A binder for the hydrogenase maturation factor HypC of Azotobacter chroococcum mcd 1 faces a chemically mixed site. Leucine, valine and phenylalanine side chains lie across strands and loops beside histidine, asparagine and glutamine. The problem is to cover the oily groups without leaving their polar neighbours cut off from water and unpaired.

Target sequence: MCLAIPVRIEELLDEQSAVACIGGLRKTINVALLDDLKVGDYVILHVGFALQKLDEAEARRTLALLAELGQLAEAEQAAQGDAS

Starting design, an 85-residue minibinder: SKALVRAVEKRFRKMAELAEEFAEKGELTFREALSLFLEIADVERKRLAAHGFSKKEIDELVERHWKAFLKFVEEVFKKLGLPIN

Backbone model:
């Protein structure tokens, strides 16, 4: 099971799509599973889908843990999905 | 409590709809769809446990929806001629 990564919402495109920054790159993600999403919210991202909102403190703790475990790059890759 | 279960079940059904949509676009593999469900299920297991549901209740709910999801996504991928391995 891949670790889910918190990402911050930078732009809302429509009811199903938003832009987030993942590893320094802007990526369009699916947000259809969430209600009342706003720019600046943090979400858990997996295979291109936002699964749950997090508050900022929880997001920062999760990111710090991933970095401490040396898993940040792997989590960023899993969050975007495998095109193969 | 009953409202929470309905919300969880709605999310599982919504996931199935999204899996079909993205499979049709060629943007989700069968393995990715299964991985996505399992991650959502983990989120929902934690939420249900935090609201006092027993492990047995949680397992029964998740297993029922997992079986439905797997059957549905297998049918979708077969219909689309996409690999399921």
């Amino acid at each position: 099971m891949c670790l889910a990564i918190p990402v911050r919402i930078e732009e809302l495109l429509d009811e199903q799509s938003a832009v987030a920054c993942i590893g320094g790159l802007r990526k369009t993600i699916n947000v259809a599973l969430l209600d009342d999403l706003k720019v600046g919210d943090y979400v858990i991202l997996h295979v291109g889908f936002a699964l749950q909102k997090l508050d900022e403190a929880e997001a920062r703790r999760t990111l710090a843990l991933l970095a401490e475990l040396g898993q940040l790059a792997e989590a960023e890759q899993a969050a975007q999905g495998d095109a193969s | 409590s009953k409202a929470l279960v309905r919300a969880v079940e709605k999310r599982f059904r919504k996931m199935a709809e999204l899996a079909e949509e993205f499979a049709e676009k060629g943007e989700l593999t069968f393995r990715e769809a299964l991985s996505l469900f399992l991650e959502i299920a983990d989120v929902e297991r934690k939420r249900l446990a935090a609201h006092g549901f027993s492990k047995k209740e949680i397992d029964e709910l998740v297993e029922r929806h997992w079986k439905a999801f797997l059957k549905f996504v297998e049918e979708v991928f077969k219909k689309l001629g996409l690999p399921i391995n």

All structures and outcomes here are computed, and none comes from a laboratory measurement. Each trial makes one or two substitutions in the best binder so far, called the reference, and is compared with it.

## Trial 1: position 35

The binder's S35, in helix 2, hydrogen-bonds to target H46. Does S to K at position 35 leave binding intact?

Prediction: No, it impairs binding. The variant has no reliable placement on the target. Lysine is probably too long to reproduce serine's close polar contact.

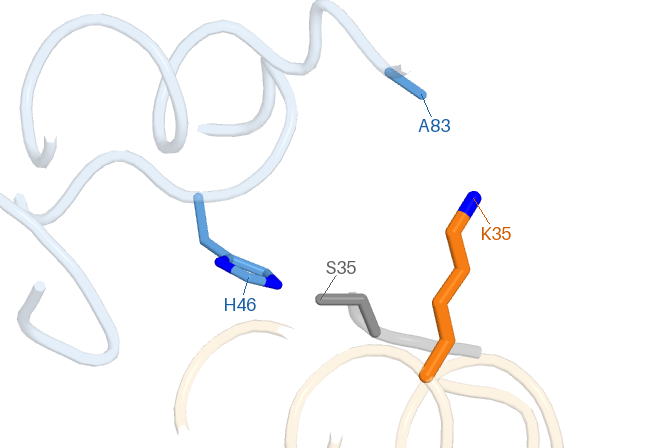
S to K at position 35, with the old side chain gray, the new one orange, and target H46 and A83 blue. Only one of the repeated predictions is pictured each time, with dashes for its possible hydrogen bonds; the text follows the consensus of the predictions, so the two can differ.

## Trial 2: positions 32 and 38

In helix 2, binder E32 lies against target V47, G81 and D82 and hydrogen-bonds to the D82 backbone, while binder L38 has no consistent contact. Is a variant with E to L at position 32 and L to Y at position 38 predicted to bind more strongly?

Prediction: No, it appears to bind more weakly, and its placement is uncertain. Losing the backbone bond is a plausible cause, but the two substitutions cannot be separated.

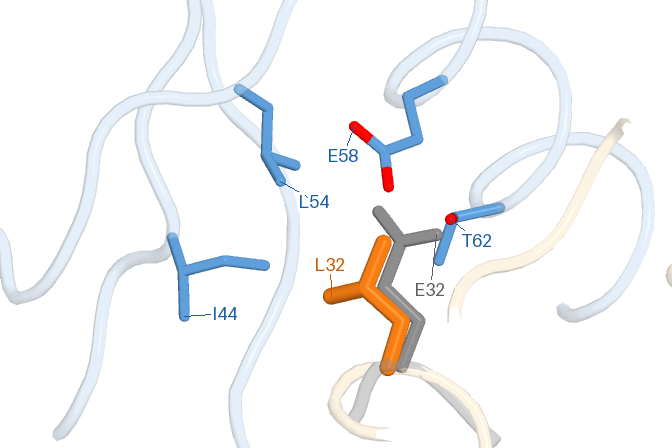
E to L at position 32, with the old binder overlaid on the new pose and target I44, L54, E58 and T62 drawn.

## Trial 3: position 11

Binder R11, in helix 1, hydrogen-bonds to the backbone of target L51. What happens to binding with R to I at position 11?

Prediction: Binding decreases, and no dependable bound arrangement emerges. Isoleucine lacks arginine's reach and charge, either of which may matter.

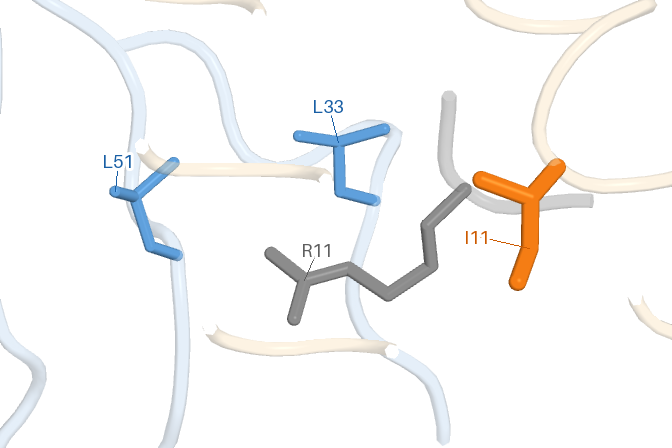
R to I at position 11, with target L33 and L51.

## Trial 4: position 22

Binder F22, in helix 1, rests against target N30 and F49. Does F to Y at position 22 leave binding intact?

Prediction: Yes, and it improves it. Y22 keeps the F49 contact and hydrogen-bonds to N30, while binder R11 gains a bond to the backbone of target L33. The added hydroxyl seems to satisfy a polar neighbour without sacrificing ring packing. Y22 is carried forward.

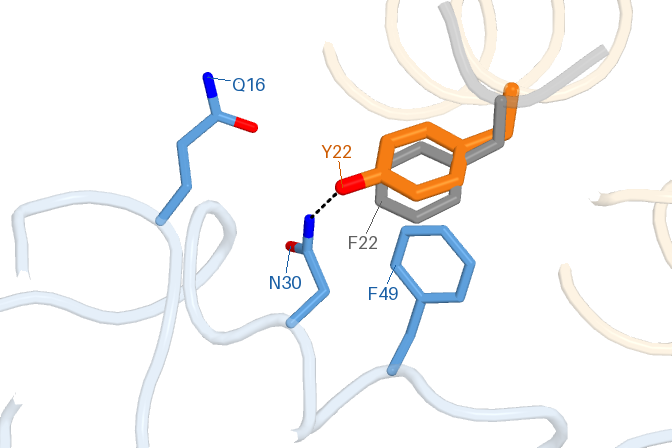
F to Y at position 22, with target Q16, N30 and F49.

## Trial 5: positions 18 and 40

Binder L18, in helix 1, contacts target A32, L33 and F49, and binder I40, in helix 2, contacts target L51. Is a variant with L to F at position 18 and I to V at position 40 predicted to bind more strongly?

Prediction: Yes, it appears to. F18 meets target Q16, N30, A32 and F49, while V40 grazes target L33 and L51. Binder R11 trades both backbone bonds for contact with L33, and binder K14 leaves L33 to bond with the backbone of target A32. Either substitution could be responsible, and both enter the reference.

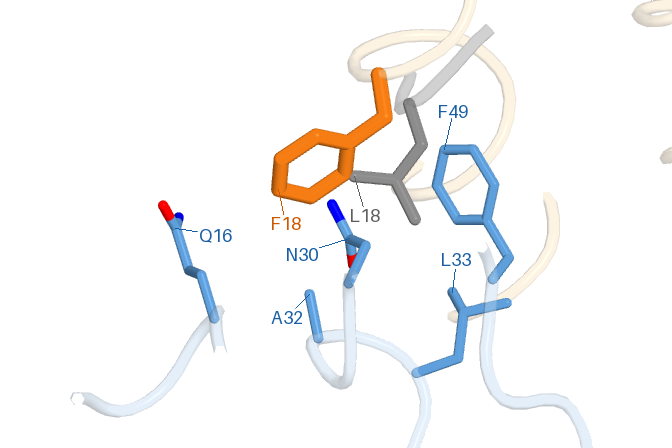
L to F at position 18, with target Q16, N30, A32, L33 and F49.

## Trial 6: positions 16 and 39

Binder A16, in helix 1, has no regular target partner, while binder E39, in helix 2, lies against target H46. What happens with A to Q at position 16 and E to A at position 39?

Prediction: Binding stays put. The new glutamine also lacks a partner, and A39 touches target C2 and H46 as several other contacts shift. Glutamate's charge seems dispensable here. Neither substitution is kept.

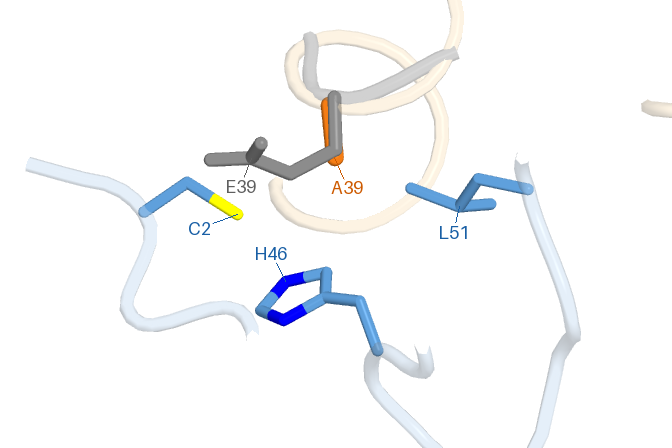
E to A at position 39, with target C2, H46 and L51.

## Trial 7: position 15

Binder M15, in helix 1, only brushes target L33. Does M to F at position 15 leave binding intact?

Prediction: No, it severely impairs binding, and the binder cannot be placed with confidence. A rigid ring may not fit where flexible methionine does.

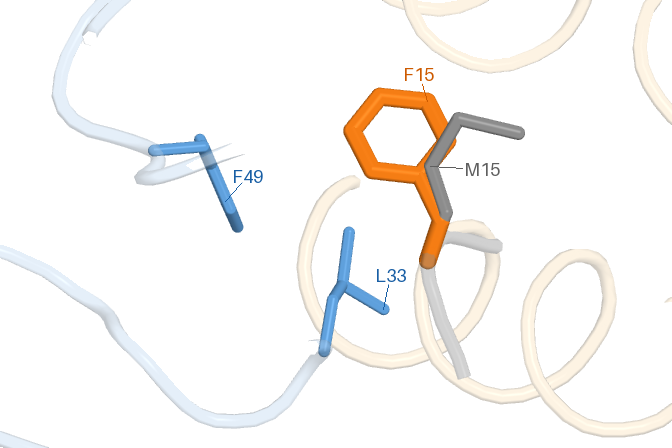
M to F at position 15, with target L33 and F49.

## Trial 8: position 11

Binder R11 now rests against target L33 without its earlier hydrogen bonds. Is R to I at position 11 predicted to strengthen binding in this setting?

Prediction: No, the variant appears to bind far more weakly and has no reliable pose. Arginine's contribution therefore seems to extend beyond those bonds.

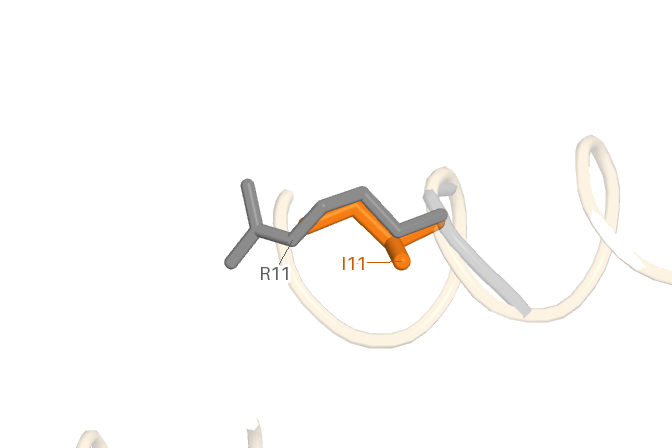
R to I at position 11, with the old binder overlaid on the new pose and no target residue near enough to draw.

## Trial 9: position 39

Binder E39 contacts target H46. What happens to binding with E to Q at position 39?

Prediction: Binding holds about level. Q39 touches target H46 and L51, so a neutral amide apparently serves as well as the acid. The reference keeps E39.

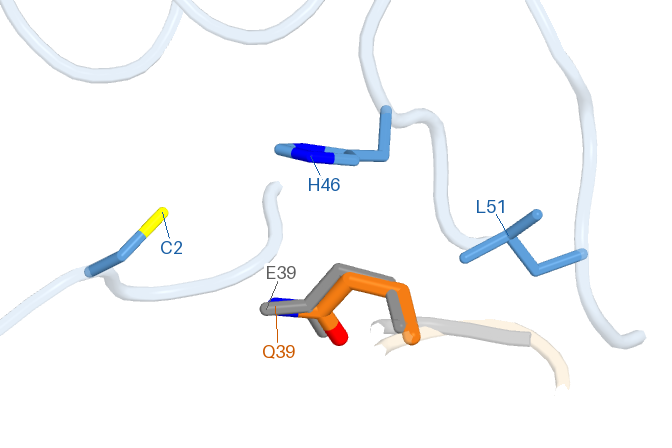
E to Q at position 39, with target C2, H46 and L51.

## Trial 10: position 18

Binder F18 sits against target Q16, N30, A32 and F49. Does F to W at position 18 leave binding intact?

Prediction: No, it greatly impairs binding, leaving no convincing complex. Tryptophan's double ring probably exceeds the available space.

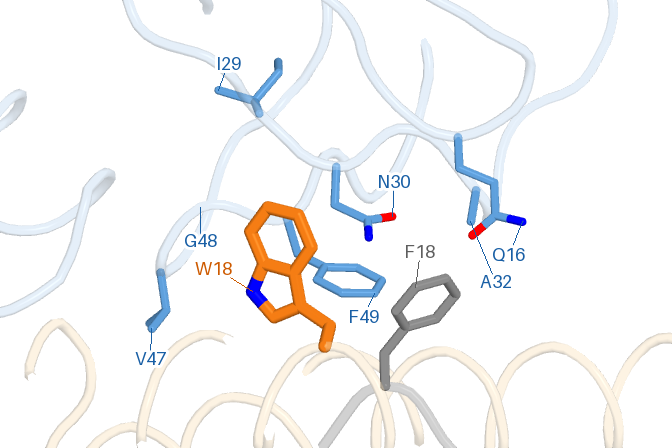
F to W at position 18, with nearby target residues including Q16, N30, A32 and F49.

## Trial 11: position 18

Binder F18 still spans target Q16, N30, A32 and F49. Is the variant with F to L at position 18 predicted to bind more strongly?

Prediction: Yes, it appears to bind more strongly. L18 contacts target A32, L33 and F49, and binder K14 returns to L33. Leucine seems to fit this oily patch better than either aromatic residue, which suggests that V40 supplies the gain in trial 5. L18 joins Y22 and V40 in the reference.

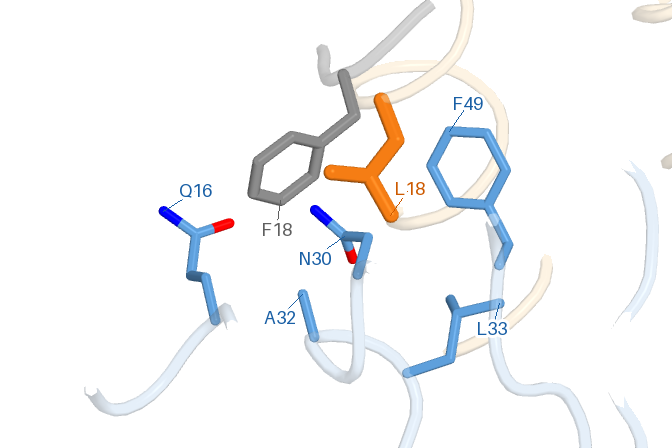
F to L at position 18, with target Q16, N30, A32, L33 and F49.

## Trial 12: position 47

Binder R47, in helix 2, makes glancing contact with target Q52. What happens to binding with R to L at position 47?

Prediction: Binding decreases sharply. L47 has no lasting target contact, and the small shifts elsewhere do not explain so large a loss.

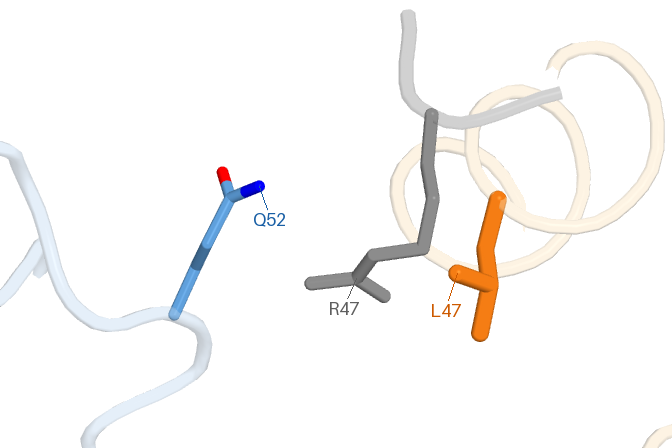
R to L at position 47, with target Q52.

## Trial 13: position 39

Binder E39 now touches target C2 and H46. Does E to S at position 39 leave binding intact?

Prediction: Yes, essentially untouched. S39 keeps the H46 contact, while binder L38 meets target C2 and binder V43 meets target L51. Neighbours may compensate for the shorter side chain. The reference is unchanged.

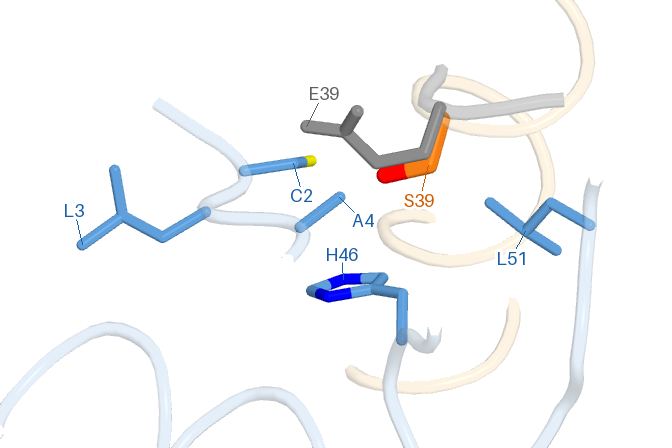
E to S at position 39, with target C2, L3, A4, H46 and L51.

## Trial 14: position 40

Binder V40 lightly touches target L33 and L51. Is the variant with V to L at position 40 predicted to bind more strongly?

Prediction: Yes, it appears to. L40 itself only grazes L51, but binder L36 gains contact with target H46 and binder E39 with target L51. Unlike valine and isoleucine, leucine does not branch next to the backbone, so it may help helix 2 settle against the target. L40 is carried forward.

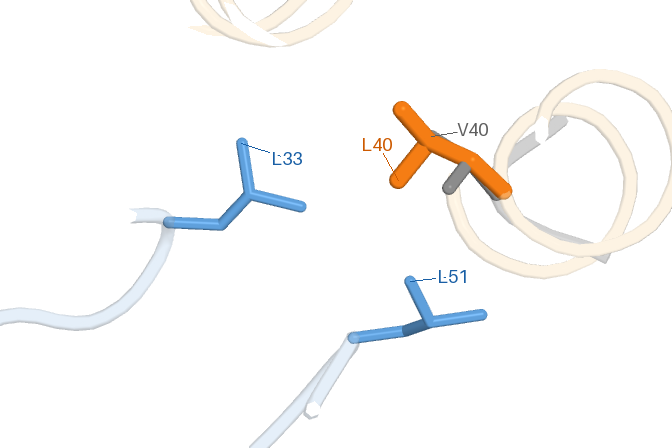
V to L at position 40, with target L33 and L51.

## Trial 15: position 11

Binder R11 now just skims target L33. What happens to binding with R to V at position 11?

Prediction: Binding falls steeply, and the pose becomes uncertain. So slight a contact does not explain this. Valine and isoleucine both suit helices less well than arginine and both remove its charge, so either effect may contribute.

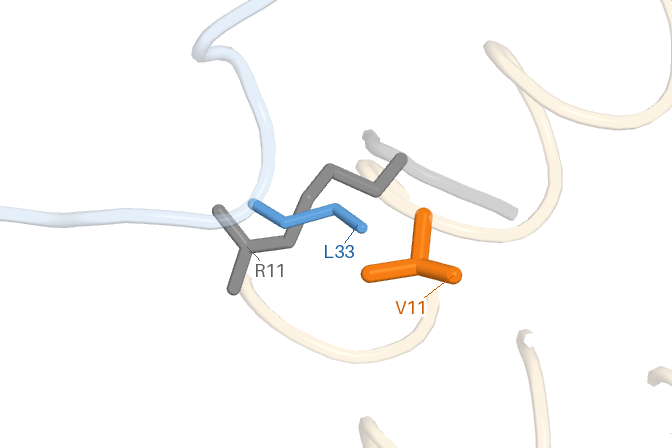
R to V at position 11, with the old binder overlaid on the new pose and target L33 drawn.

## Trial 16: position 39

With L40 in place, binder E39 lies against target H46 and L51. Does E to S at position 39 leave binding intact?

Prediction: Yes, it is about the same. S39 touches H46 and hydrogen-bonds to it, perhaps offsetting the lost L51 contact. The reference retains E39.

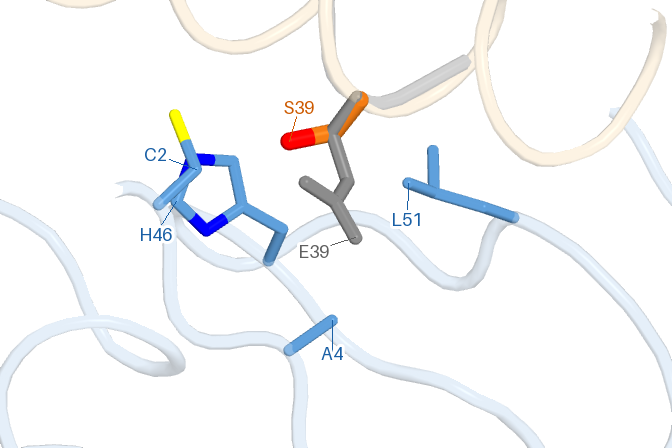
E to S at position 39, with target C2, A4, H46 and L51.

## What this target wants

The best design overall is the variant from trial 14. It differs from the start by F to Y at position 22 and I to L at position 40, is predicted to bind far better, and has a confidently modelled interface.

Final sequence: SKALVRAVEKRFRKMAELAEEYAEKGELTFREALSLFLELADVERKRLAAHGFSKKEIDELVERHWKAFLKFVEEVFKKLGLPIN

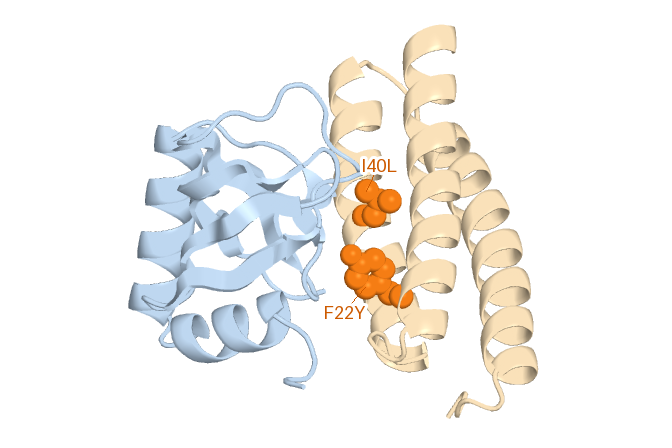
The whole final complex, with the target pale blue, the binder pale orange and the side chains that differ from the start as orange spheres.

The predictions favor a hydrophobic centre around target F49, bordered by well-placed polar groups. On binder helix 1, that means leucine at 18 in preference to an aromatic ring, tyrosine at 22 to touch F49 and bond with target N30, and K14 lying against target L33.

On binder helix 2, they favor a small hydrogen-bonding residue at 35 for target H46, and leucine at 40. Binder L36 covers target H46, V47 and F49, and binder V43 meets target Q52, though neither is varied. Binder E32 bonds to the backbone of target D82 despite their like charges, but is never tested alone. Position 39 is tolerant, with alanine, glutamine and serine variants all comparable to glutamate.

The predictions argue against lysine at 35, phenylalanine at 15, tryptophan at 18, and branched hydrophobic replacements for the arginines at 11 and 47. Binder positions 11, 15 and 47 show that a residue can have very little contact with the target and still matter greatly to predicted binding.